# Mutating a nanobody against a bacterial phosphodiester glycosidase domain

A tryptophan stood out at one side of the binding site, sharing a loop with an arginine, next to strands bearing aromatic and aliphatic side chains. The target was a bacterial phosphodiester glycosidase domain-containing protein, and the binder was a nanobody (VHH).

Target sequence: MMQAGRATGLPDEAISQAHWIEGGDPGNVDLRSSSDRHLLIVDRDRRYLYELYNVFYDGSQWHAGSGAFFDLNANGRRPDGWTSADAAGLAILPGLVRYDEVFGSGEIGHAFRVTVRATNGYVYPASHRAGSTTGALPMGARLRLKAGRDLSGFTPAMQKIFRAMQRYGLIVADNGSDLYVSGTYDTRWNNDVLNPAFRALLASDFEVIKLGVRPPAAPTQLSIVGR

Starting nanobody: QVQLQQSGGGLVQAGGSLRLSCAASGRPLFFLNMGWFRQAPGKEREFVGGISAFGGSTTYADSVRGRFTISRDDAKATVYLQMNSLKPEDTAVYYCATPPDFPGELLPEYFDIWGQGTQVTVSS

The two are predicted to dock like this:
Amino acid sequence: MMQAGRATGLPDEAISQAHWIEGGDPGNVDLRSSSDRHLLIVDRDRRYLYELYNVFYDGSQWHAGSGAFFDLNANGRRPDGWTSADAAGLAILPGLVRYDEVFGSGEIGHAFRVTVRATNGYVYPASHRAGSTTGALPMGARLRLKAGRDLSGFTPAMQKIFRAMQRYGLIVADNGSDLYVSGTYDTRWNNDVLNPAFRALLASDFEVIKLGVRPPAAPTQLSIVGR
Amino acid sequence: QVQLQQSGGGLVQAGGSLRLSCAASGRPLFFLNMGWFRQAPGKEREFVGGISAFGGSTTYADSVRGRFTISRDDAKATVYLQMNSLKPEDTAVYYCATPPDFPGELLPEYFDIWGQGTQVTVSS
């Protein structure tokens, strides 16, 4: 999880404090060979989003493997061929499950970011590909939890998440662990509730809703990972 | 919007050194690919060298390799062009520039946000 950054640079707290960078380890630990290490930075005044992949602070400066800038005031699809901190070229932050929206009033009004093991090309809204596996979903493909999936056995919080998956769906954003949905870091998440609920969803509960593209085989299990 | 403000430059004797500065505002420098270009009178603007975003690497045109060094200070939001062993043919207006976004490569045609230019004159 990330706090809003200053317009002039990366937050100094991320250098030595845990849980600013995906995976939880601070910036000054070199885990670039073994971890994605996303760092998400919001300039709230300008509504600018900066997203970084694979970050490390070497004692004098920051390094990253890739990154992207998004102007949240614009309808911000990146040009074709351009990647981001996700291979699909999509912003990560808008696709995360957030604690405040799950446990606040109202419904969740957006799709969630999902990773899959293999991909084949890309479709709108993605701008970039990372794979060409025959039969796999493209980057930017949208999955939806079927409207007929009965949610009555889940807690109210889980039902809210799953209703968003029924209404807005999941968008394939990167290659990674198969069918992983990401949330923001928050110590208040109860993984003893979240993990069994997500595991109760089967690949057959989902449908592909991308126009003009033959549906690939659905992934076998859904999981959530804190960020 | 990114804005680039240049400083440094001036008159120097052949064999001398100068350091040019390019201060970036609007977005943090760490996220910007930065390039240096120069234009002598009557000549086309030519690429001098660049430094990629994210703590990235430098590249240099053959004519300046070994003599010029690009560095950056993200805390001061400034990119530097250190020019050593200057020759009269280095005389030009020097520009810093950045692409509007992250194109993935540091290609000269992607640069469309420009500093105001700084005159460097190398006397023989």

Residues were numbered sequentially along each chain, not by an antibody scheme. Every structure and every effect on binding described here came from computation, and none from an experiment.

In the starting model, the binder's CDR1 residues R27, P28, F30 and F31 covered a patch that included target L10, Y50, L52 and W62. Binder F54 in CDR2 lay against target L52, A64, S66 and G67. In CDR3, F102 rested on target G67, A68 and F69, while D101 reached that arginine and tryptophan, R78 and W82. Each variant was compared with the baseline, the best design up to that point.

## P28G/D101G

For the binder carrying P28G/D101G, the predicted association with the target was disfavored relative to the baseline. P28 in CDR1 had lain against target A7, T8, G9 and Y50, and D101 in CDR3 had formed a salt bridge with target R78. The variant could not be placed reliably. Glycines remove side chains and loosen loops, so either mutation could have been responsible.

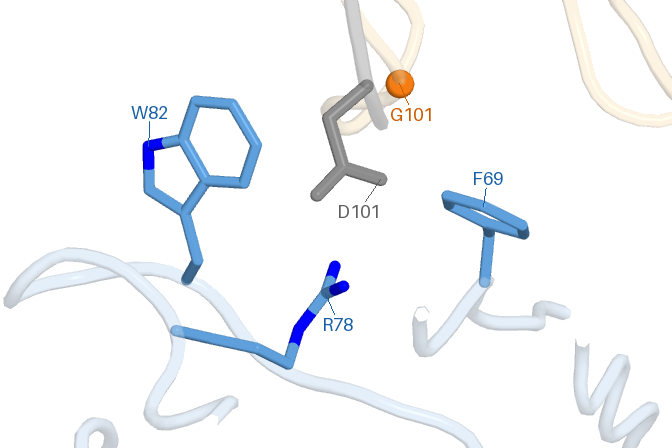
D101G near target F69, R78 and W82, with the variant overlaid on the earlier pose, the old side chain gray, the new one orange and target residues blue. The close-ups each come from a single predicted structure, whose polar contacts are dashed; a bond that most other predictions lack is treated as absent in the text.

## F30H/D101G

For this binder, F30H/D101G was predicted to hinder binding. F30 in CDR1 had sat among target L10, L52 and W62, greasy neighbors that may suit phenylalanine better than the more polar histidine. The carboxylate at binder position 101 was also gone, however, and without a trustworthy pose the two effects could not be separated.

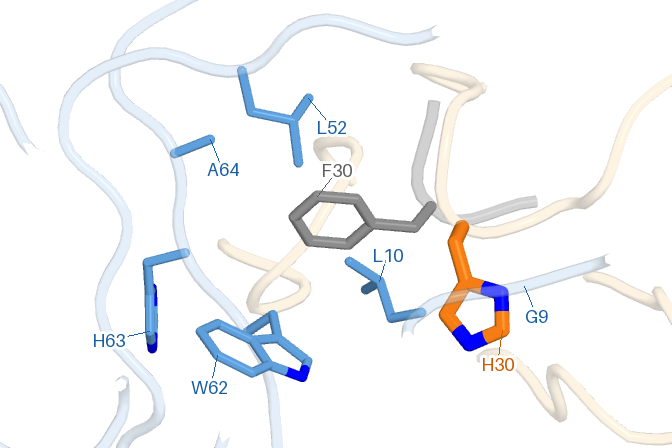
F30H beside target L10, L52 and W62.

## F54V/L107R

Introducing F54V/L107R into the binder greatly raised its predicted affinity for the target. In CDR2, the smaller V54 met target W62 and H63 instead of L52, A64, S66 and G67. Position 107 in CDR3 made no lasting contact as either leucine or arginine. Elsewhere, binder D101 gained contact with target F69, and binder Y110 with target W82. The loops may have settled into a better fit, though neither mutation was tested alone. Both were carried into the new baseline.

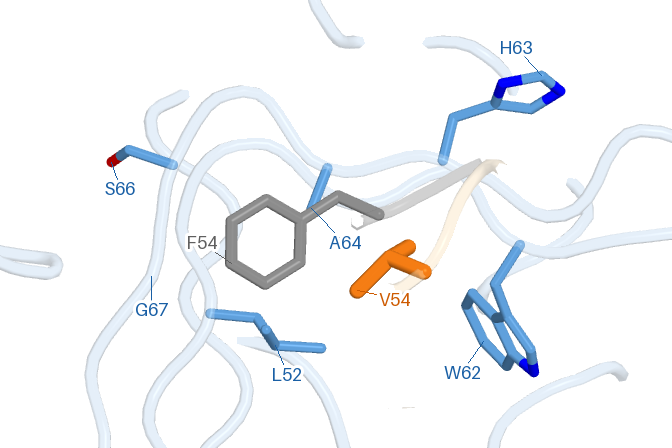
F54V among target L52, W62, H63, A64, S66 and G67.

## F31W

The F31W mutant was expected to bind the target far less avidly than the baseline. F31 in CDR1 had nestled against target G9, L10, I41, Y50 and L52. Tryptophan kept these neighbors except G9, but binder R27 lost target Y50. The larger ring may have crowded a space already well filled, although the contact changes were modest for so large a loss.

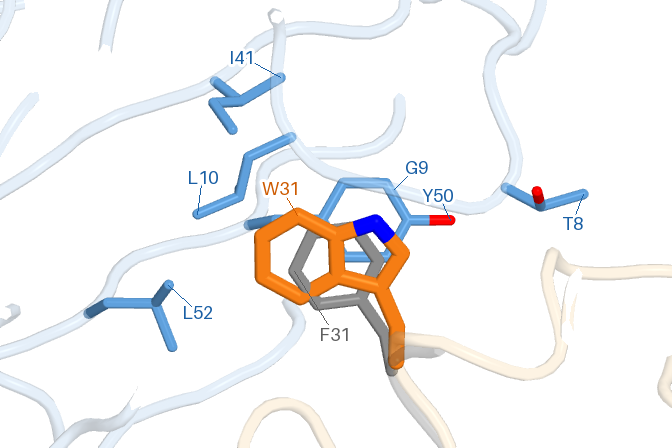
F31W among target G9, L10, I41, Y50 and L52.

## D101Y/Y110M

With D101Y/Y110M in CDR3, the modelled association was strongly disfavored relative to the baseline. Binder D101 had hydrogen-bonded to the backbone of target F69, paired with R78 and touched W82, which binder Y110 also contacted. No dependable pose emerged. Bulk at a close polar contact, or loss of the aromatic ring beside W82, could have explained the result.

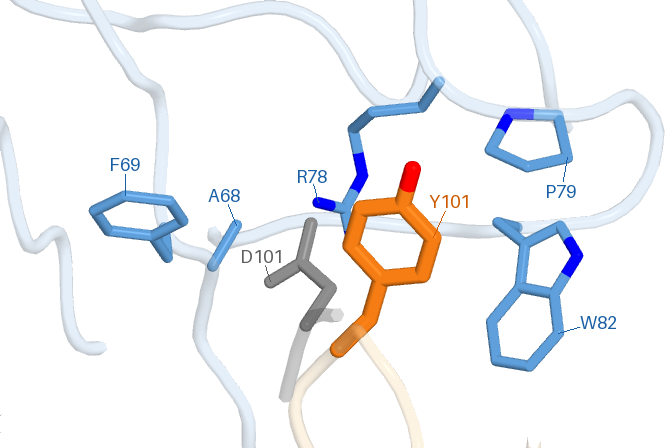
D101Y near target F69, R78 and W82.

## F30N/D101L

F30N/D101L was computed to hinder binding severely, and the variant's position on the target was uncertain. In CDR1, a small polar amide replaced the ring that had rested on target T8, L10 and W62. In CDR3, leucine had no side-chain group able to bond with target R78 or the F69 backbone. Both mutations plausibly mismatched their surroundings.

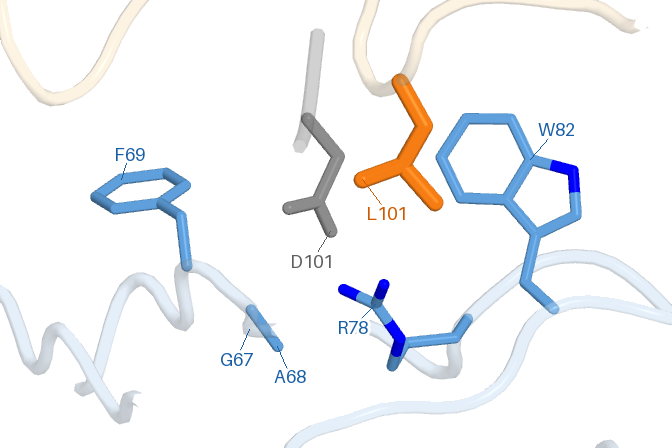
D101L near target F69, R78 and W82, with the variant superimposed on the earlier pose.

## F31P

Introducing F31P sharply lowered the binder's predicted affinity, and no reliable complex was obtained. Proline probably could not fill the space among target L10, I41, Y50 and L52, and it may also have bent CDR1. Taken with F31W, this suggested that phenylalanine was close to the size and shape this patch accommodated.

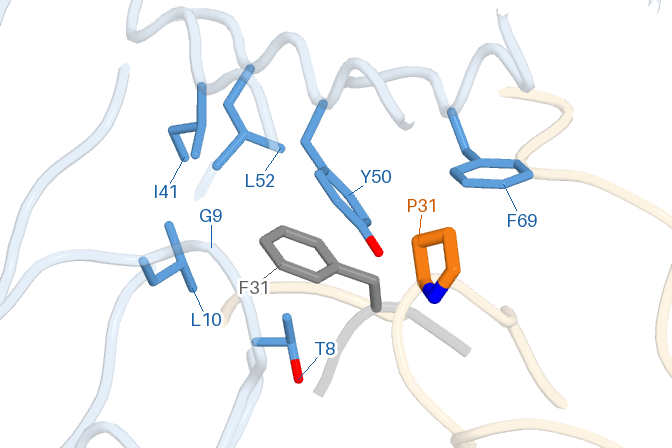
F31P facing target L10, I41, Y50 and L52.

## D101G

The D101G mutant was expected to bind less avidly than the baseline. Glycine only grazed target A68, F69 and R78, losing the salt bridge and the hydrogen bond to the F69 backbone. Binder P100 gained contact with target W82, apparently without making up the difference. This single mutation suggested that the polar side chain at this CDR3 position contributed to the interface.

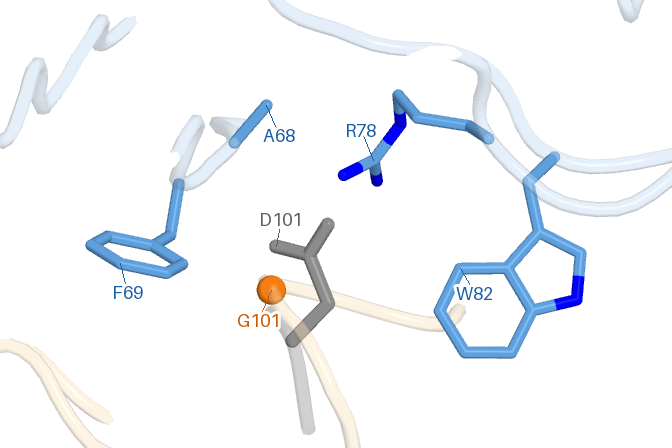
D101G beside target A68, F69, R78 and W82.

## R27L/F102I

For the binder carrying R27L/F102I, predicted association fell far below that of the baseline. R27 in CDR1 had lain along the target aromatics Y48, Y50 and F69, while F102 in CDR3 had covered target L52, G67 and A68. The variant had no well-defined placement. Branched aliphatic side chains may have lacked the reach of arginine or the flat face of phenylalanine, but their separate costs were unknown.

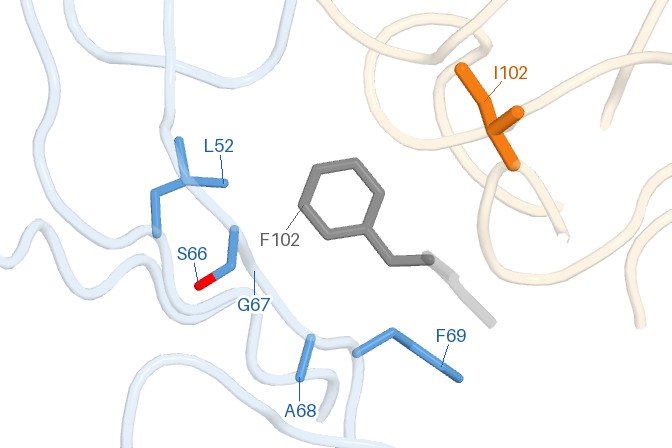
F102I near target L52, G67 and A68, with the variant overlaid on the earlier pose.

## P28G

On its own, P28G was predicted to hinder binding greatly, leaving the pose unresolved. In this baseline, binder P28 had only brushed target A7, T8 and Y50, so lost contacts explained little. Proline restricts the backbone, and its role may have been to hold CDR1 in shape for its neighbors.

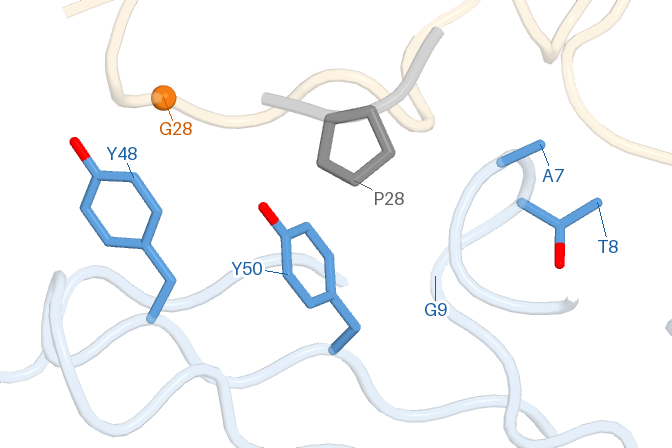
P28G near target A7, T8 and Y50, with the variant placed on the earlier pose.

## P28A/D101N

Introducing P28A/D101N lowered the computed affinity. Binder A28 skimmed target A7 and T8 but not Y50, and neighboring R27 lost target Y48 and Y50, consistent with a shifted CDR1. Binder N101 touched target A68 and, though polar, retained neither aspartate's bond to the F69 backbone nor its link to R78. Binder F102 gained target S66. With both loops disturbed, the loss could not be assigned to one mutation.

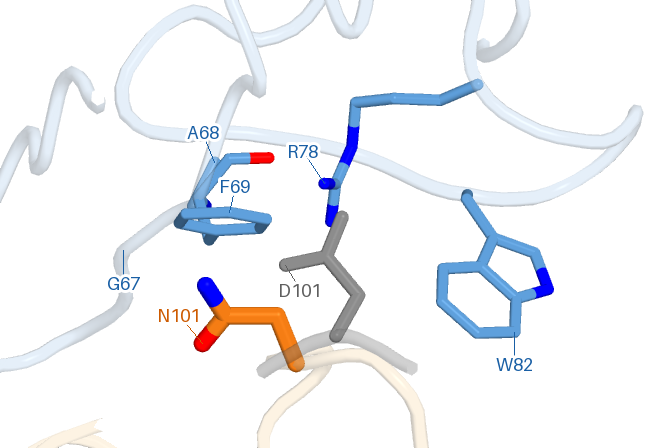
D101N beside target A68, F69 and R78.

## G55V/D101W

The G55V/D101W mutant was expected to bind much less avidly than the baseline, and could not be positioned with any certainty. G55 in CDR2 had lightly touched target Q61 and W62. A branched valine might have strained that loop, while tryptophan in CDR3 may have been too large for the approach to target F69 and R78.

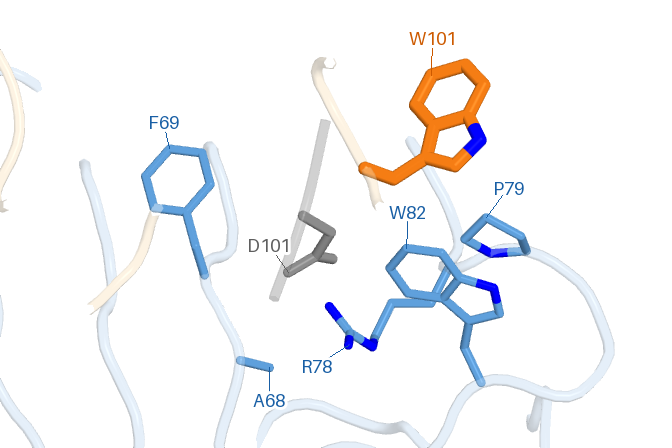
D101W near target F69, R78 and W82.

## P103G

For the binder carrying P103G, the predicted association was on par with the baseline. Proline at this CDR3 position had leaned on target W82, whereas glycine made only glancing contact with G67 and R78. Unlike P28, this proline seemed dispensable. The baseline was left unchanged.

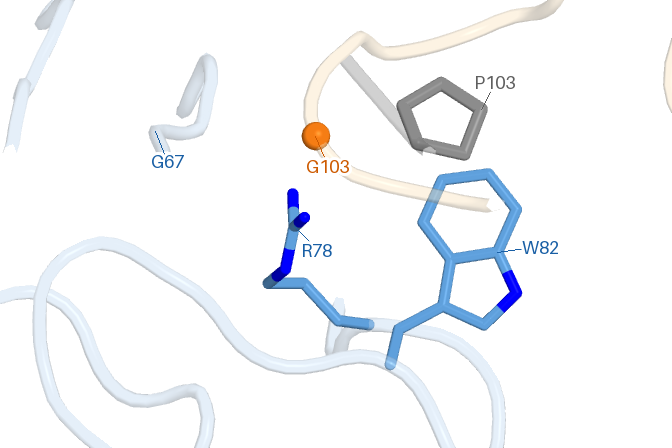
P103G near target G67, R78 and W82.

## G55M/P103D

G55M/P103D was predicted to help binding greatly. In CDR2, M55 reached target H63, replacing glycine's faint contact with Q61 and W62. In CDR3, D103 kept contact with target W82, added T83 and formed a backbone-to-backbone hydrogen bond with G67. Proline lacks the amide hydrogen that other residues can donate, but glycine here had brought no gain, so freeing the backbone was probably not the whole explanation.

Binder R107 now met target W82 and binder Y110 gained P79, while binder D101 lost W82. The mutations shared the credit, and both entered the new baseline.

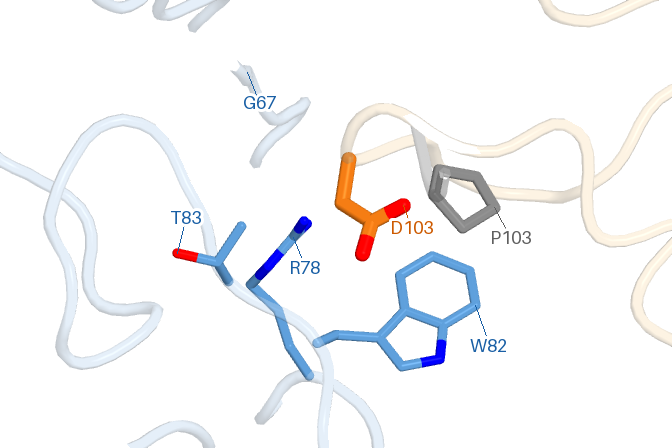
P103D among target G67, R78, W82 and T83.

## D101S

Introducing D101S raised the predicted affinity. Serine kept the contact with target F69 and the hydrogen bond to its backbone, and exchanged the salt bridge to R78 for a hydrogen bond. Binder F30 also gained contact with target T8. A negative charge was therefore unnecessary at this CDR3 position in this baseline. A compact hydroxyl may have satisfied both partners at a lower cost of burial, whereas glycine had satisfied neither. D101S was carried forward.

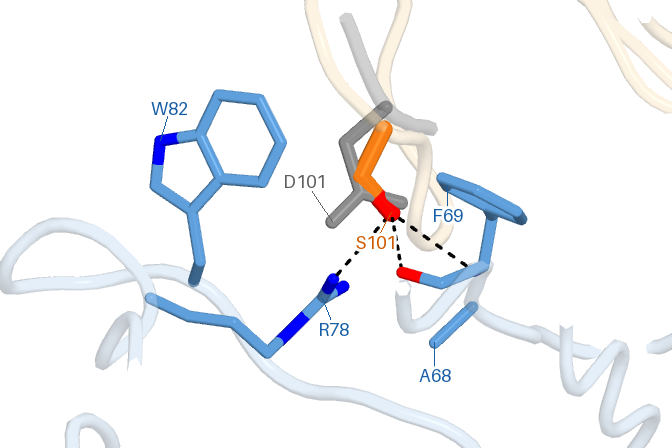
D101S beside target A68, F69 and R78.

## D103V/R107F

The D103V/R107F mutant was expected to bind far less avidly than the baseline. By then, binder D103 was hydrogen-bonded to the backbone of target T83, and binder R107 to that of G81 while lying against W82. The variant yielded no credible pose. Neither nonpolar side chain could make such bonds, which probably weakened the hold of CDR3 on this loop, though the mutations were not separated.

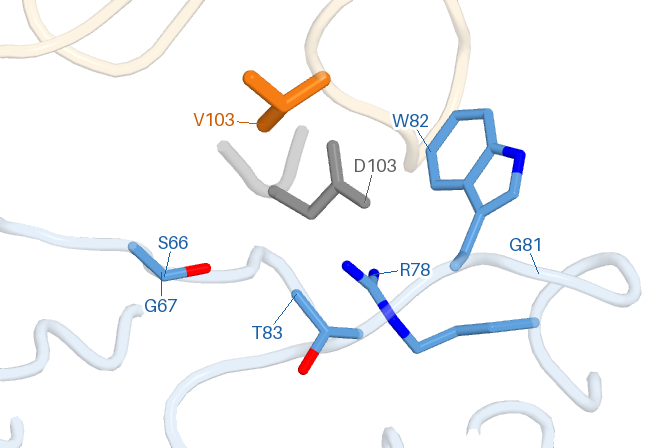
D103V near target G81, W82 and T83, with the variant superimposed on the earlier pose.

## What the predictions favored

The best design overall carried F54V/G55M/D101S/P103D/L107R. Its predicted binding was far better than that of the starting nanobody, and its interface was modelled with confidence.

Final nanobody: QVQLQQSGGGLVQAGGSLRLSCAASGRPLFFLNMGWFRQAPGKEREFVGGISAVMGSTTYADSVRGRFTISRDDAKATVYLQMNSLKPEDTAVYYCATPPSFDGELRPEYFDIWGQGTQVTVSS

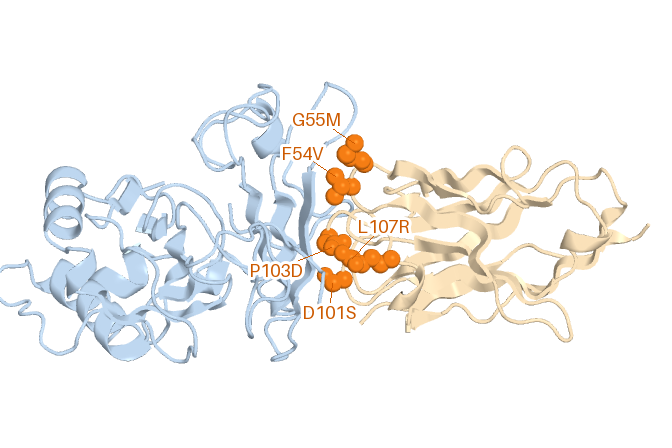
The whole final complex, with the target pale blue, the binder pale orange and side chains differing from the start shown as orange spheres.

The predictions favored keeping CDR1 intact over the target's hydrophobic patch. Single mutations gave the clearest support to phenylalanine at binder position 31, against target L10, Y50 and L52, and to a rigid proline at 28. Binder R27 along the target aromatics, F30 beside L10 and W62, and CDR3 F102 over G67, A68 and F69 were also retained, on evidence from paired mutations only. In CDR2, the favored design placed nonpolar V54 and M55 against target H63.

Around target R78 and W82, the models favored well-placed hydrogen bonds from CDR3. Binder position 101 did best with a small polar side chain linking the F69 backbone to R78, with serine ahead of aspartate. Binder D103 and R107 bonded to the backbones of target T83 and G81, and Y110 covered P79 and W82, although none of their contributions was isolated.

The predictions argued against glycine at binder position 28 or 101 and against tryptophan or proline at 31. Less directly, they disfavored polar replacements at 30, bulky side chains at 101, and nonpolar replacements for the D103/R107 pair.